Mutating a nanobody against a conserved cytosolic protein from Lactobacillaceae

Target sequence: MNNYSYPIFPDWSKEELMDMMALYNAVESAYEDANGVNAEKVVKLYNRFREINPAKMEQKQIDRDFQNISDYSIYKTFQAATKAKTKNIRM

Starting nanobody, numbered sequentially along the chain: QVQLQESGGGLVQPGGSLRLSCAASGRIDSEDVMSWFRQAPGKEREFVATALGFAKFLFYADSVQGRFTVSRDNAKNTVYLQMNSLKPEDTAVYYCAIIEYTENSERYDYWGQGTQVTVSS

This is the structural model for those sequences.
Amino acid sequence: MNNYSYPIFPDWSKEELMDMMALYNAVESAYEDANGVNAEKVVKLYNRFREINPAKMEQKQIDRDFQNISDYSIYKTFQAATKAKTKNIRM
Amino acid sequence: QVQLQESGGGLVQPGGSLRLSCAASGRIDSEDVMSWFRQAPGKEREFVATALGFAKFLFYADSVQGRFTVSRDNAKNTVYLQMNSLKPEDTAVYYCAIIEYTENSERYDYWGQGTQVTVSS
């Protein structure tokens, strides 16, 4: 059991791929870091995710695939960040 | 500001193995994404592998999945790439990269100078 297929699309430029990895990392931090993750960072990275993947079908596929592998929800993390009363959010 | 230095490259026969290291100067923590890219002559730099900050999730390009393993040691500010079952098409300069996003949503990319990997009979 060596590897999982995470949602990486071959159409992404180097910069787009790095931004997507930053979003995945921010979501991981929201669930794993005791101090959570900066809410404005999550919102910015999610908005960038939508720019990179403008088709809603692709956005839903990415969120579903990431959640199936990680158990973490990109979208719920974004929702928490938009409602944050504090600088950081934690899931 | 972070400076990155790759090491571990060299000449190896097909089927062989190499382990690359990327040492970072400055602060590296779980908020920083550490990735490997490579560039063969005449080609664009392409993604190889990423370890997220808690190293729980690892991402690989299809061309290396099952053969390469990425890992990171945040205490040593180092990311590694274990490359097994090497093929001539793996010949490239391998680069380490870090992406940092500030609270002001400014993106900073840090790149190493690269290490040459050559797979040849």

All structures and outcomes here are computed predictions, with no measured affinities behind them.

1. Does Ser105Ala in CDR3 give the target a stronger partner than the starting design? No, the prediction is an equivalent one. Alanine still rests against the target's Lys44 but lacks the backbone hydrogen bond that serine makes there, so that bond seems dispensable. The starting design remains the working design.

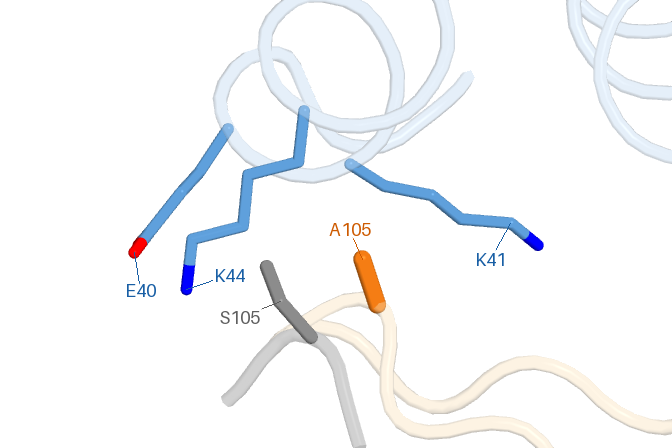
Ser105Ala near the target's Glu40, Lys41 and Lys44, with the old side chain gray, the new one orange and target residues blue. The close-ups each come from a single predicted structure, whose polar contacts are dashed; only those that persist from model to model count as bonds in the text.

2. True or false: the mutant with Ser30Asn and Val33Leu in CDR1, Phe57Leu in CDR2 and Glu103Asp in CDR3 would outperform the working design? True, it is predicted to bind better. Leu57 trades the target's Tyr6 for Tyr4 and Phe66, stays against Ser70 and Tyr72, and gains a backbone hydrogen bond to Glu28. Asp103 keeps the salt bridge to the target's Lys87 and adds contact with Asn38. Leu33 covers the target's Met21 and Asn25 as valine did, while Asn30 loses a backbone bond to Asn25. No single mutation can take the credit, and all four enter the working design.

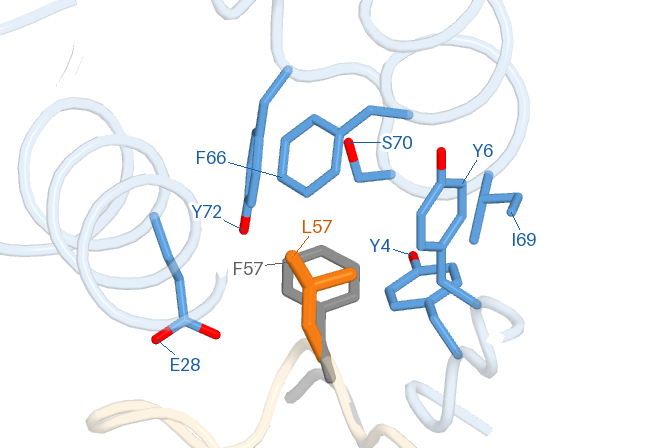
Phe57Leu among the target's Tyr4, Tyr6, Glu28, Phe66, Ser70 and Tyr72.

3. What's the binding verdict on Asn104Ser in CDR3? Indifferent: no real change is predicted. Both small polar residues only graze the target's Lys44. The nanobody's Asp103 loses its salt bridge at no evident cost, and the working design stays.

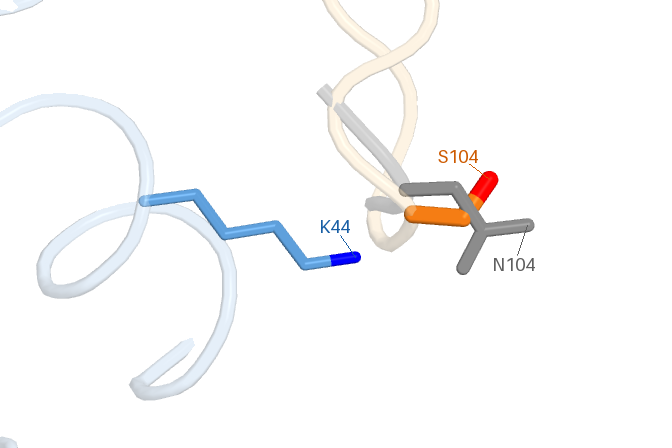
Asn104Ser beside the target's Lys44.

4. How is Thr102Ser in CDR3 expected to bind relative to the working design? Likely comparably. Either residue hardly reaches the target's Lys41, so threonine's extra methyl group probably has little to do. The mutation is not kept.

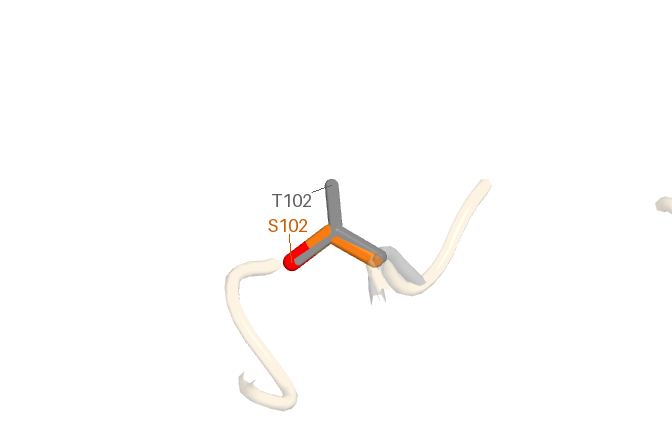
Thr102Ser, with no target residue near enough to be drawn.

5. Do Leu52Phe and Leu58Asp in CDR2, with Thr102Arg and Asp103Asn, make a stronger partner? No, a weaker one is predicted. Asp58 gives up leucine's contact with the target's Asn3 and its backbone pairing with Tyr4, and neutral Asn103 cannot form the salt bridge to Lys87. Phe52 adds contact with the target's Tyr6, while Arg102 finds no steady partner. The losses may outweigh the gain, and the set is dropped.

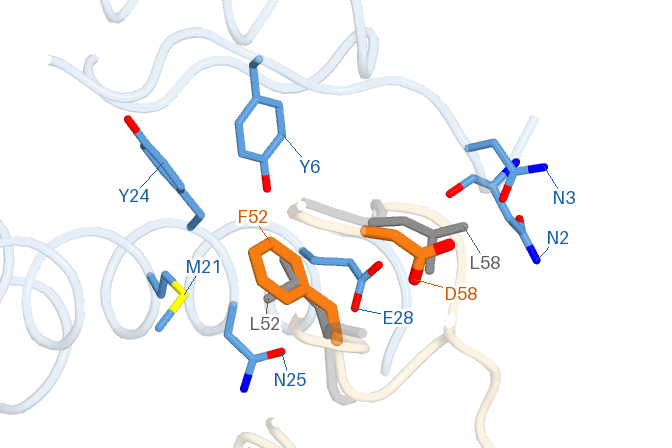
Leu52Phe and Leu58Asp near the target's Asn3, Tyr6, Tyr24, Asn25 and Glu28.

6. True or false: Ser105Ala would outperform the present working design? True, the model ranks it higher. Alanine touches the target's Leu45 as well as Lys44, a nonpolar setting that suits a methyl group. The nanobody's Asp103 exchanges its salt bridge for hydrogen bonds to the target's Asn38 and the Lys41 backbone, though the nanobody's Arg107 also loses its bridge to Asp19. Since this mutation tied earlier, its benefit appears to depend on the surrounding sequence. Ala105 is carried forward.

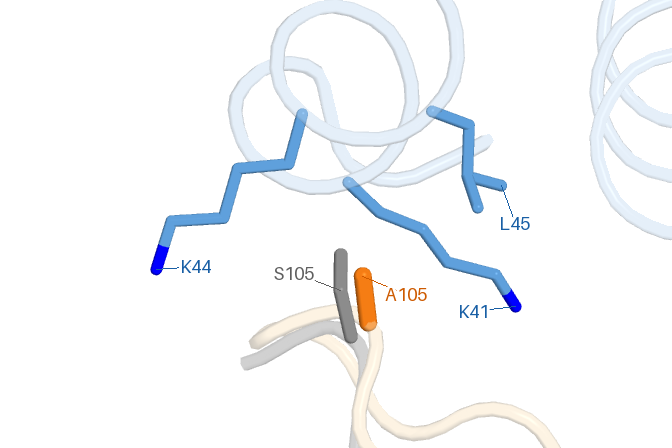
Ser105Ala beside the target's Lys41, Lys44 and Leu45.

7. What's the verdict on Leu52Gly, Phe54Gly, Thr102Ser and Asp103Val together? Unfavorable: much weaker predicted binding. The two CDR2 glycines remove side chains that covered the target's Tyr24, Asn25, Glu28, Glu32 and Asp33, and may also loosen the loop. Val103 loses the hydrogen bonds to the target's Asn38 and Lys41. The blame cannot be apportioned, and none is kept.

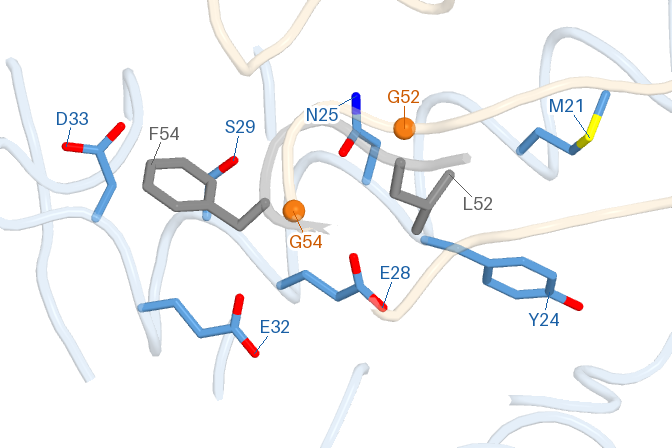
Phe54Gly and Leu52Gly facing the target's Tyr24, Asn25, Glu28, Glu32 and Asp33.

8. What outcome is expected from Leu58Asp alone? Binding is likely impaired. Leucine lies against the target's Asn2 in this model, whereas aspartate merely brushes Tyr4. A short, charged side chain seems a poor fit beside the target's N-terminal segment, so Leu58 stays.

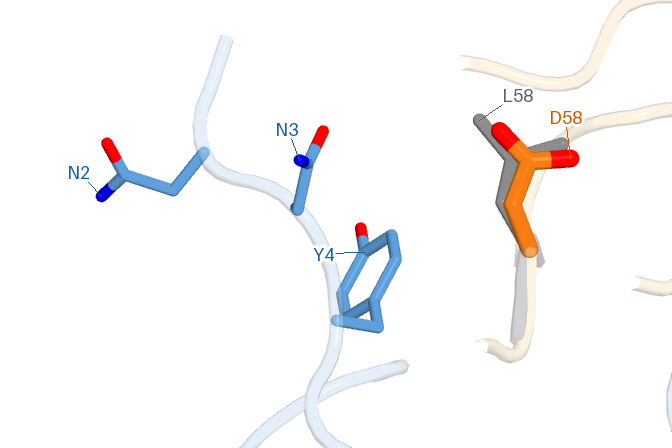
Leu58Asp near the target's Asn2, Asn3 and Tyr4.

9. Does Asn104Ser give a stronger partner now that Ala105 is its neighbor? No, an equivalent one is predicted. Asparagine skims the target's Glu40 and Lys44, and serine skims only Lys44. The position again looks peripheral, and the working design is unchanged.

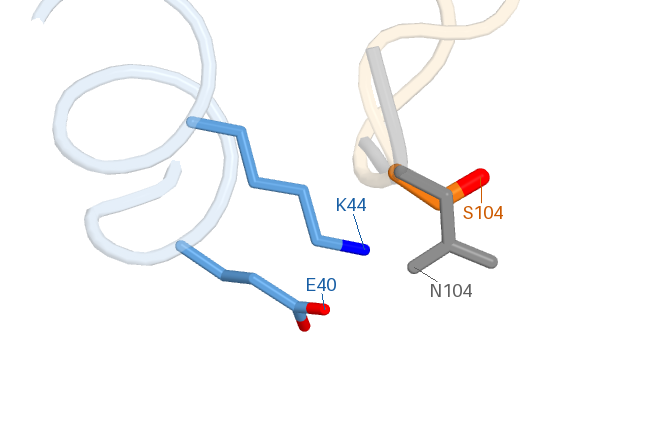
Asn104Ser near the target's Glu40 and Lys44.

10. True or false: Phe54Glu, Leu58Gln, Asp103Asn and Asn104Gln together would outperform the working design? False, the two are predicted to tie. Glu54 preserves phenylalanine's contacts with the target's Glu28, Glu32 and Asp33, although it brings negative charge close to Asp33. Gln58 loses contact with the target's Asn2, Asn103 loses the hydrogen bond to Asn38, and the longer Gln104 gains one to Glu40. These shifts may cancel, and the mutant is set aside.

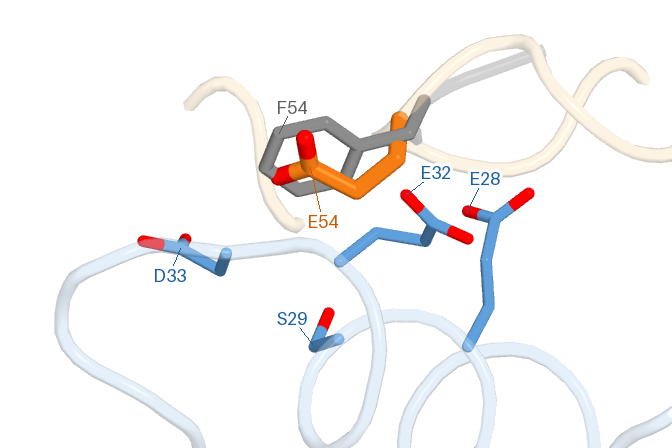
Phe54Glu beside the target's Glu28, Ser29, Glu32 and Asp33.

11. What's the binding verdict on Phe54Ile, Leu58Ala, Phe59Tyr and Tyr101Trp? Unfavorable: binding is predicted to be far weaker. Ile54 loses the backbone bond to the target's Glu28, and Ala58 makes only glancing contacts. In CDR2, Tyr59 leaves the target's Tyr6 and Tyr24 for Ile8. In CDR3, Trp101 stays on the target's Ala22 and Leu45 but forfeits the hydrogen bonds to Met18, Asp19 and Lys41. Any of these could contribute, and all are discarded.

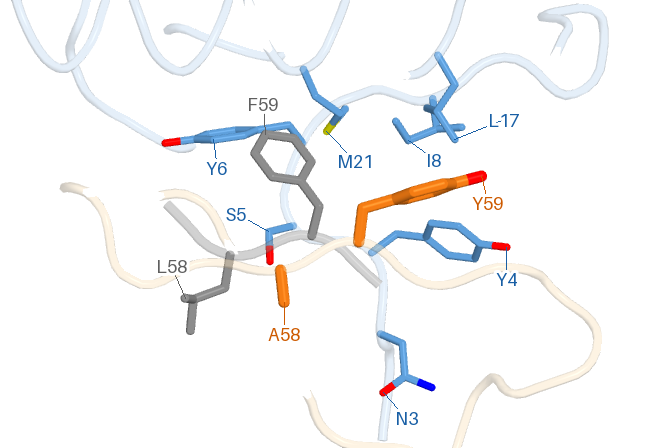
Phe59Tyr and Leu58Ala near the target's Asn3, Tyr4, Tyr6, Ile8 and Met21.

12. How are Leu52Gly, Lys56Arg, Thr102Asp and Asn104Ser expected to fare against the working design? Binding is likely impaired. Gly52 again uncovers the target's Tyr24, Asn25 and Glu28. In CDR2, Arg56 forms a salt bridge to the target's Glu32, but nanobody positions 54, 56 and 57 all lose backbone bonds to Glu28. Asp102 and Ser104 remain marginal. Disruption of CDR2 is the likeliest cause, and the set is dropped.

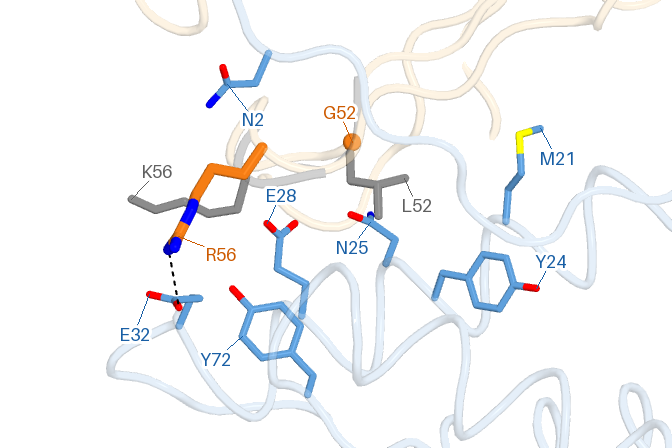
Lys56Arg and Leu52Gly near the target's Tyr24, Asn25, Glu28 and Glu32.

13. Does Leu57Ile give the target a stronger partner? No, the prediction is a weaker one. Isoleucine keeps the backbone bond to the target's Glu28 and contact with Ser70 and Tyr72, but no longer nestles against Tyr6, Glu28 or Phe66. The two residues are equal in size, so branching nearer the backbone probably fits this aromatic pocket less well. Leu57 stays.

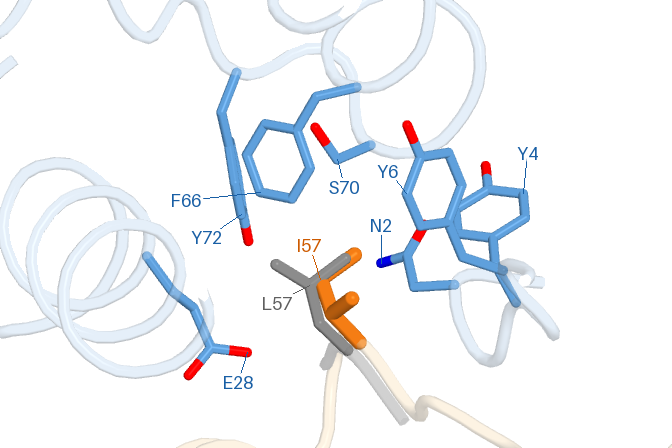
Leu57Ile among the target's Tyr6, Glu28, Phe66, Ser70 and Tyr72.

14. True or false: Phe59Thr would outperform the working design? False, it is predicted to underperform by a wide margin. Phenylalanine spans the target's Tyr6, Met21 and Tyr24, whereas threonine touches only Ile8. A small polar residue probably leaves this hydrophobic patch unfilled, and Phe59 is retained.

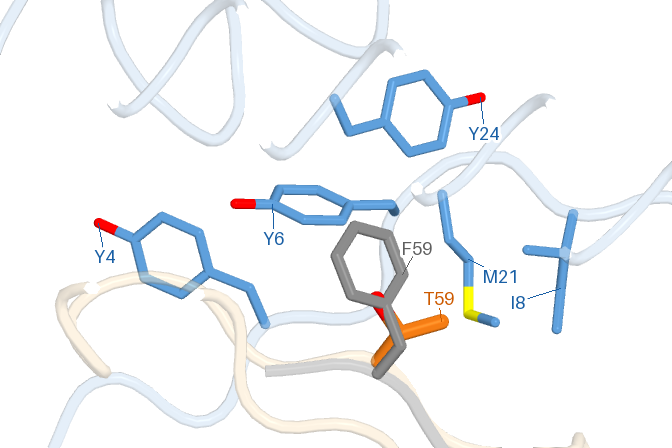
Phe59Thr facing the target's Tyr6, Ile8, Met21 and Tyr24.

15. What's the verdict on Asp109Ile in CDR3? Favorable: stronger predicted binding. Aspartate has no steady contact here, while isoleucine settles against the target's Met18, a natural partner for a nonpolar side chain. The nanobody's Arg107 also regains its salt bridge to the target's Asp19 and touches Glu15, perhaps helped by the removal of a nearby negative charge. Ile109 joins the working design.

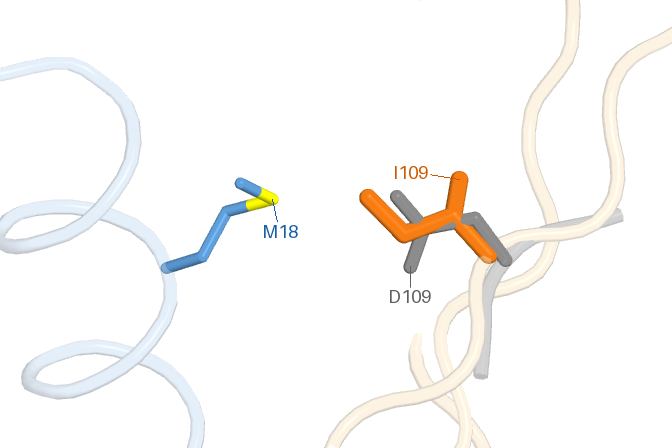
Asp109Ile beside the target's Met18.

16. What is the expected outcome of Leu52Tyr? Binding is likely impaired relative to the working design. Tyrosine meets the same target residues as leucine, namely Tyr24, Asn25 and Glu28, so the contacts do not explain the loss. The ring may simply be too bulky, and Leu52 stays.

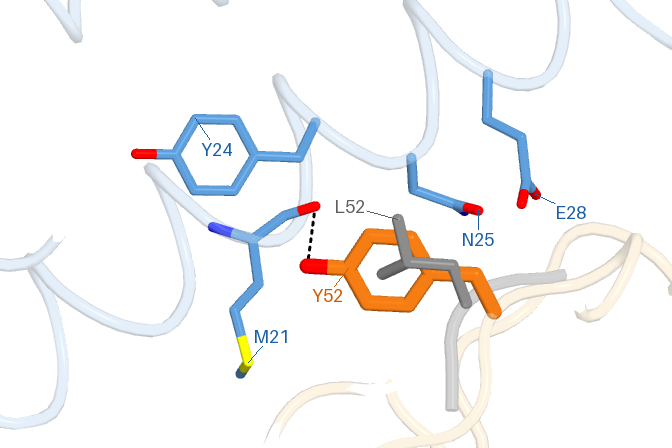
Leu52Tyr against the target's Tyr24, Asn25 and Glu28.

17. Does Tyr101Arg make a stronger partner? No, a weaker one is predicted. Arginine forms a salt bridge with the target's Asp19 and still touches Ala22, but it loses Leu45 and tyrosine's hydrogen bonds to Met18 and Lys41. One charge pair apparently cannot replace a ring that both fills the site and hydrogen-bonds within it. Tyr101 is retained.

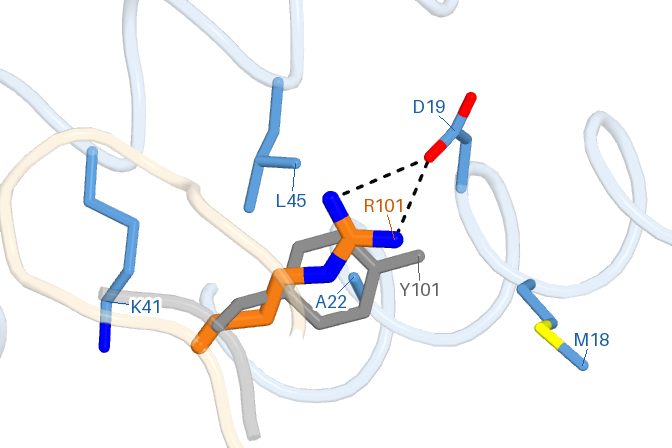
Tyr101Arg among the target's Met18, Asp19, Ala22, Lys41 and Leu45.

18. True or false: Lys56Arg alone would outperform the working design? False, the model has them level. Both residues touch the target's Glu28 and bond to it through their backbone. Arginine adds a salt bridge to the target's Glu32, which may be too exposed to water to matter. Lys56 stays.

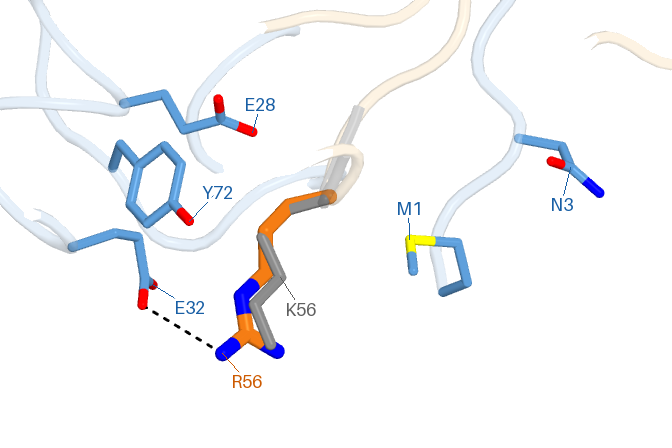
Lys56Arg near the target's Glu28, Glu32 and Tyr72.

19. What's the binding verdict on Leu58Tyr, Phe59Leu, Asn104Gln and Ile109Val? Indifferent: no real change is predicted. Tyr58 loses backbone pairing with the target's Tyr4 and Tyr6, and Leu59 exchanges Tyr6 and Ile8 for Met21 while keeping Tyr24. Val109 still meets the target's Met18, and Gln104 stays peripheral. Retaining nonpolar side chains at 59 and 109 may explain the tolerance. The working design is unchanged.

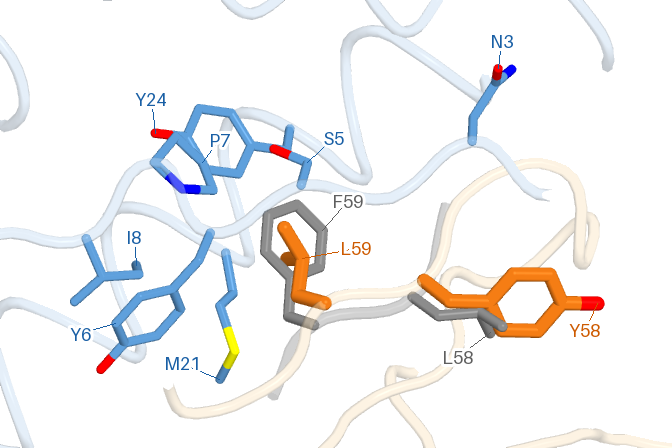
Phe59Leu and Leu58Tyr near the target's Asn3, Tyr6, Ile8, Met21 and Tyr24.

The best design overall carries Ser30Asn, Val33Leu, Phe57Leu, Glu103Asp, Ser105Ala and Asp109Ile. It is predicted to bind far better than the starting nanobody, with a confidently modelled interface.

Final sequence: QVQLQESGGGLVQPGGSLRLSCAASGRIDNEDLMSWFRQAPGKEREFVATALGFAKLLFYADSVQGRFTVSRDNAKNTVYLQMNSLKPEDTAVYYCAIIEYTDNAERYIYWGQGTQVTVSS

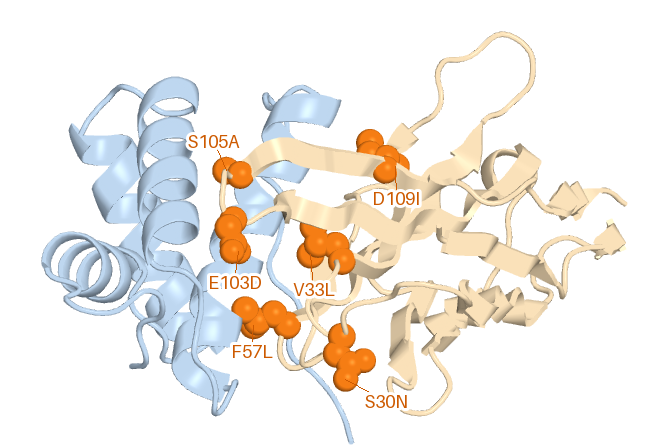
The final complex, with the target pale blue, the nanobody pale orange and the side chains that differ from the start as orange spheres.

The predictions favor a binder whose interface rests on CDR2 and CDR3. In CDR2, they favor leucine at 52 against the target's Tyr24, Asn25 and Glu28, and leucine at 57 beside Phe66 and Tyr72. Position 59 needs a sizable hydrophobic residue such as phenylalanine over the target's Tyr6 and Tyr24. Designs that fare well also keep the loop's backbone hydrogen bonds to the target's Glu28.

In CDR3, the predictions favor tyrosine at 101 between the target's Asp19 and Leu45, and a branched nonpolar residue at 109 on Met18. Alanine at 105 helps when it reaches the target's Leu45. Positions 102 and 104 tolerate serine, and 56 accepts lysine or arginine.

The predictions disfavor tyrosine at 52, isoleucine at 57, aspartate at 58, threonine at 59 and arginine at 101, and both mutants with glycine at 52 also fare worse. On this target, well-fitted nonpolar contacts and preserved hydrogen bonds appear to count for more than added salt bridges.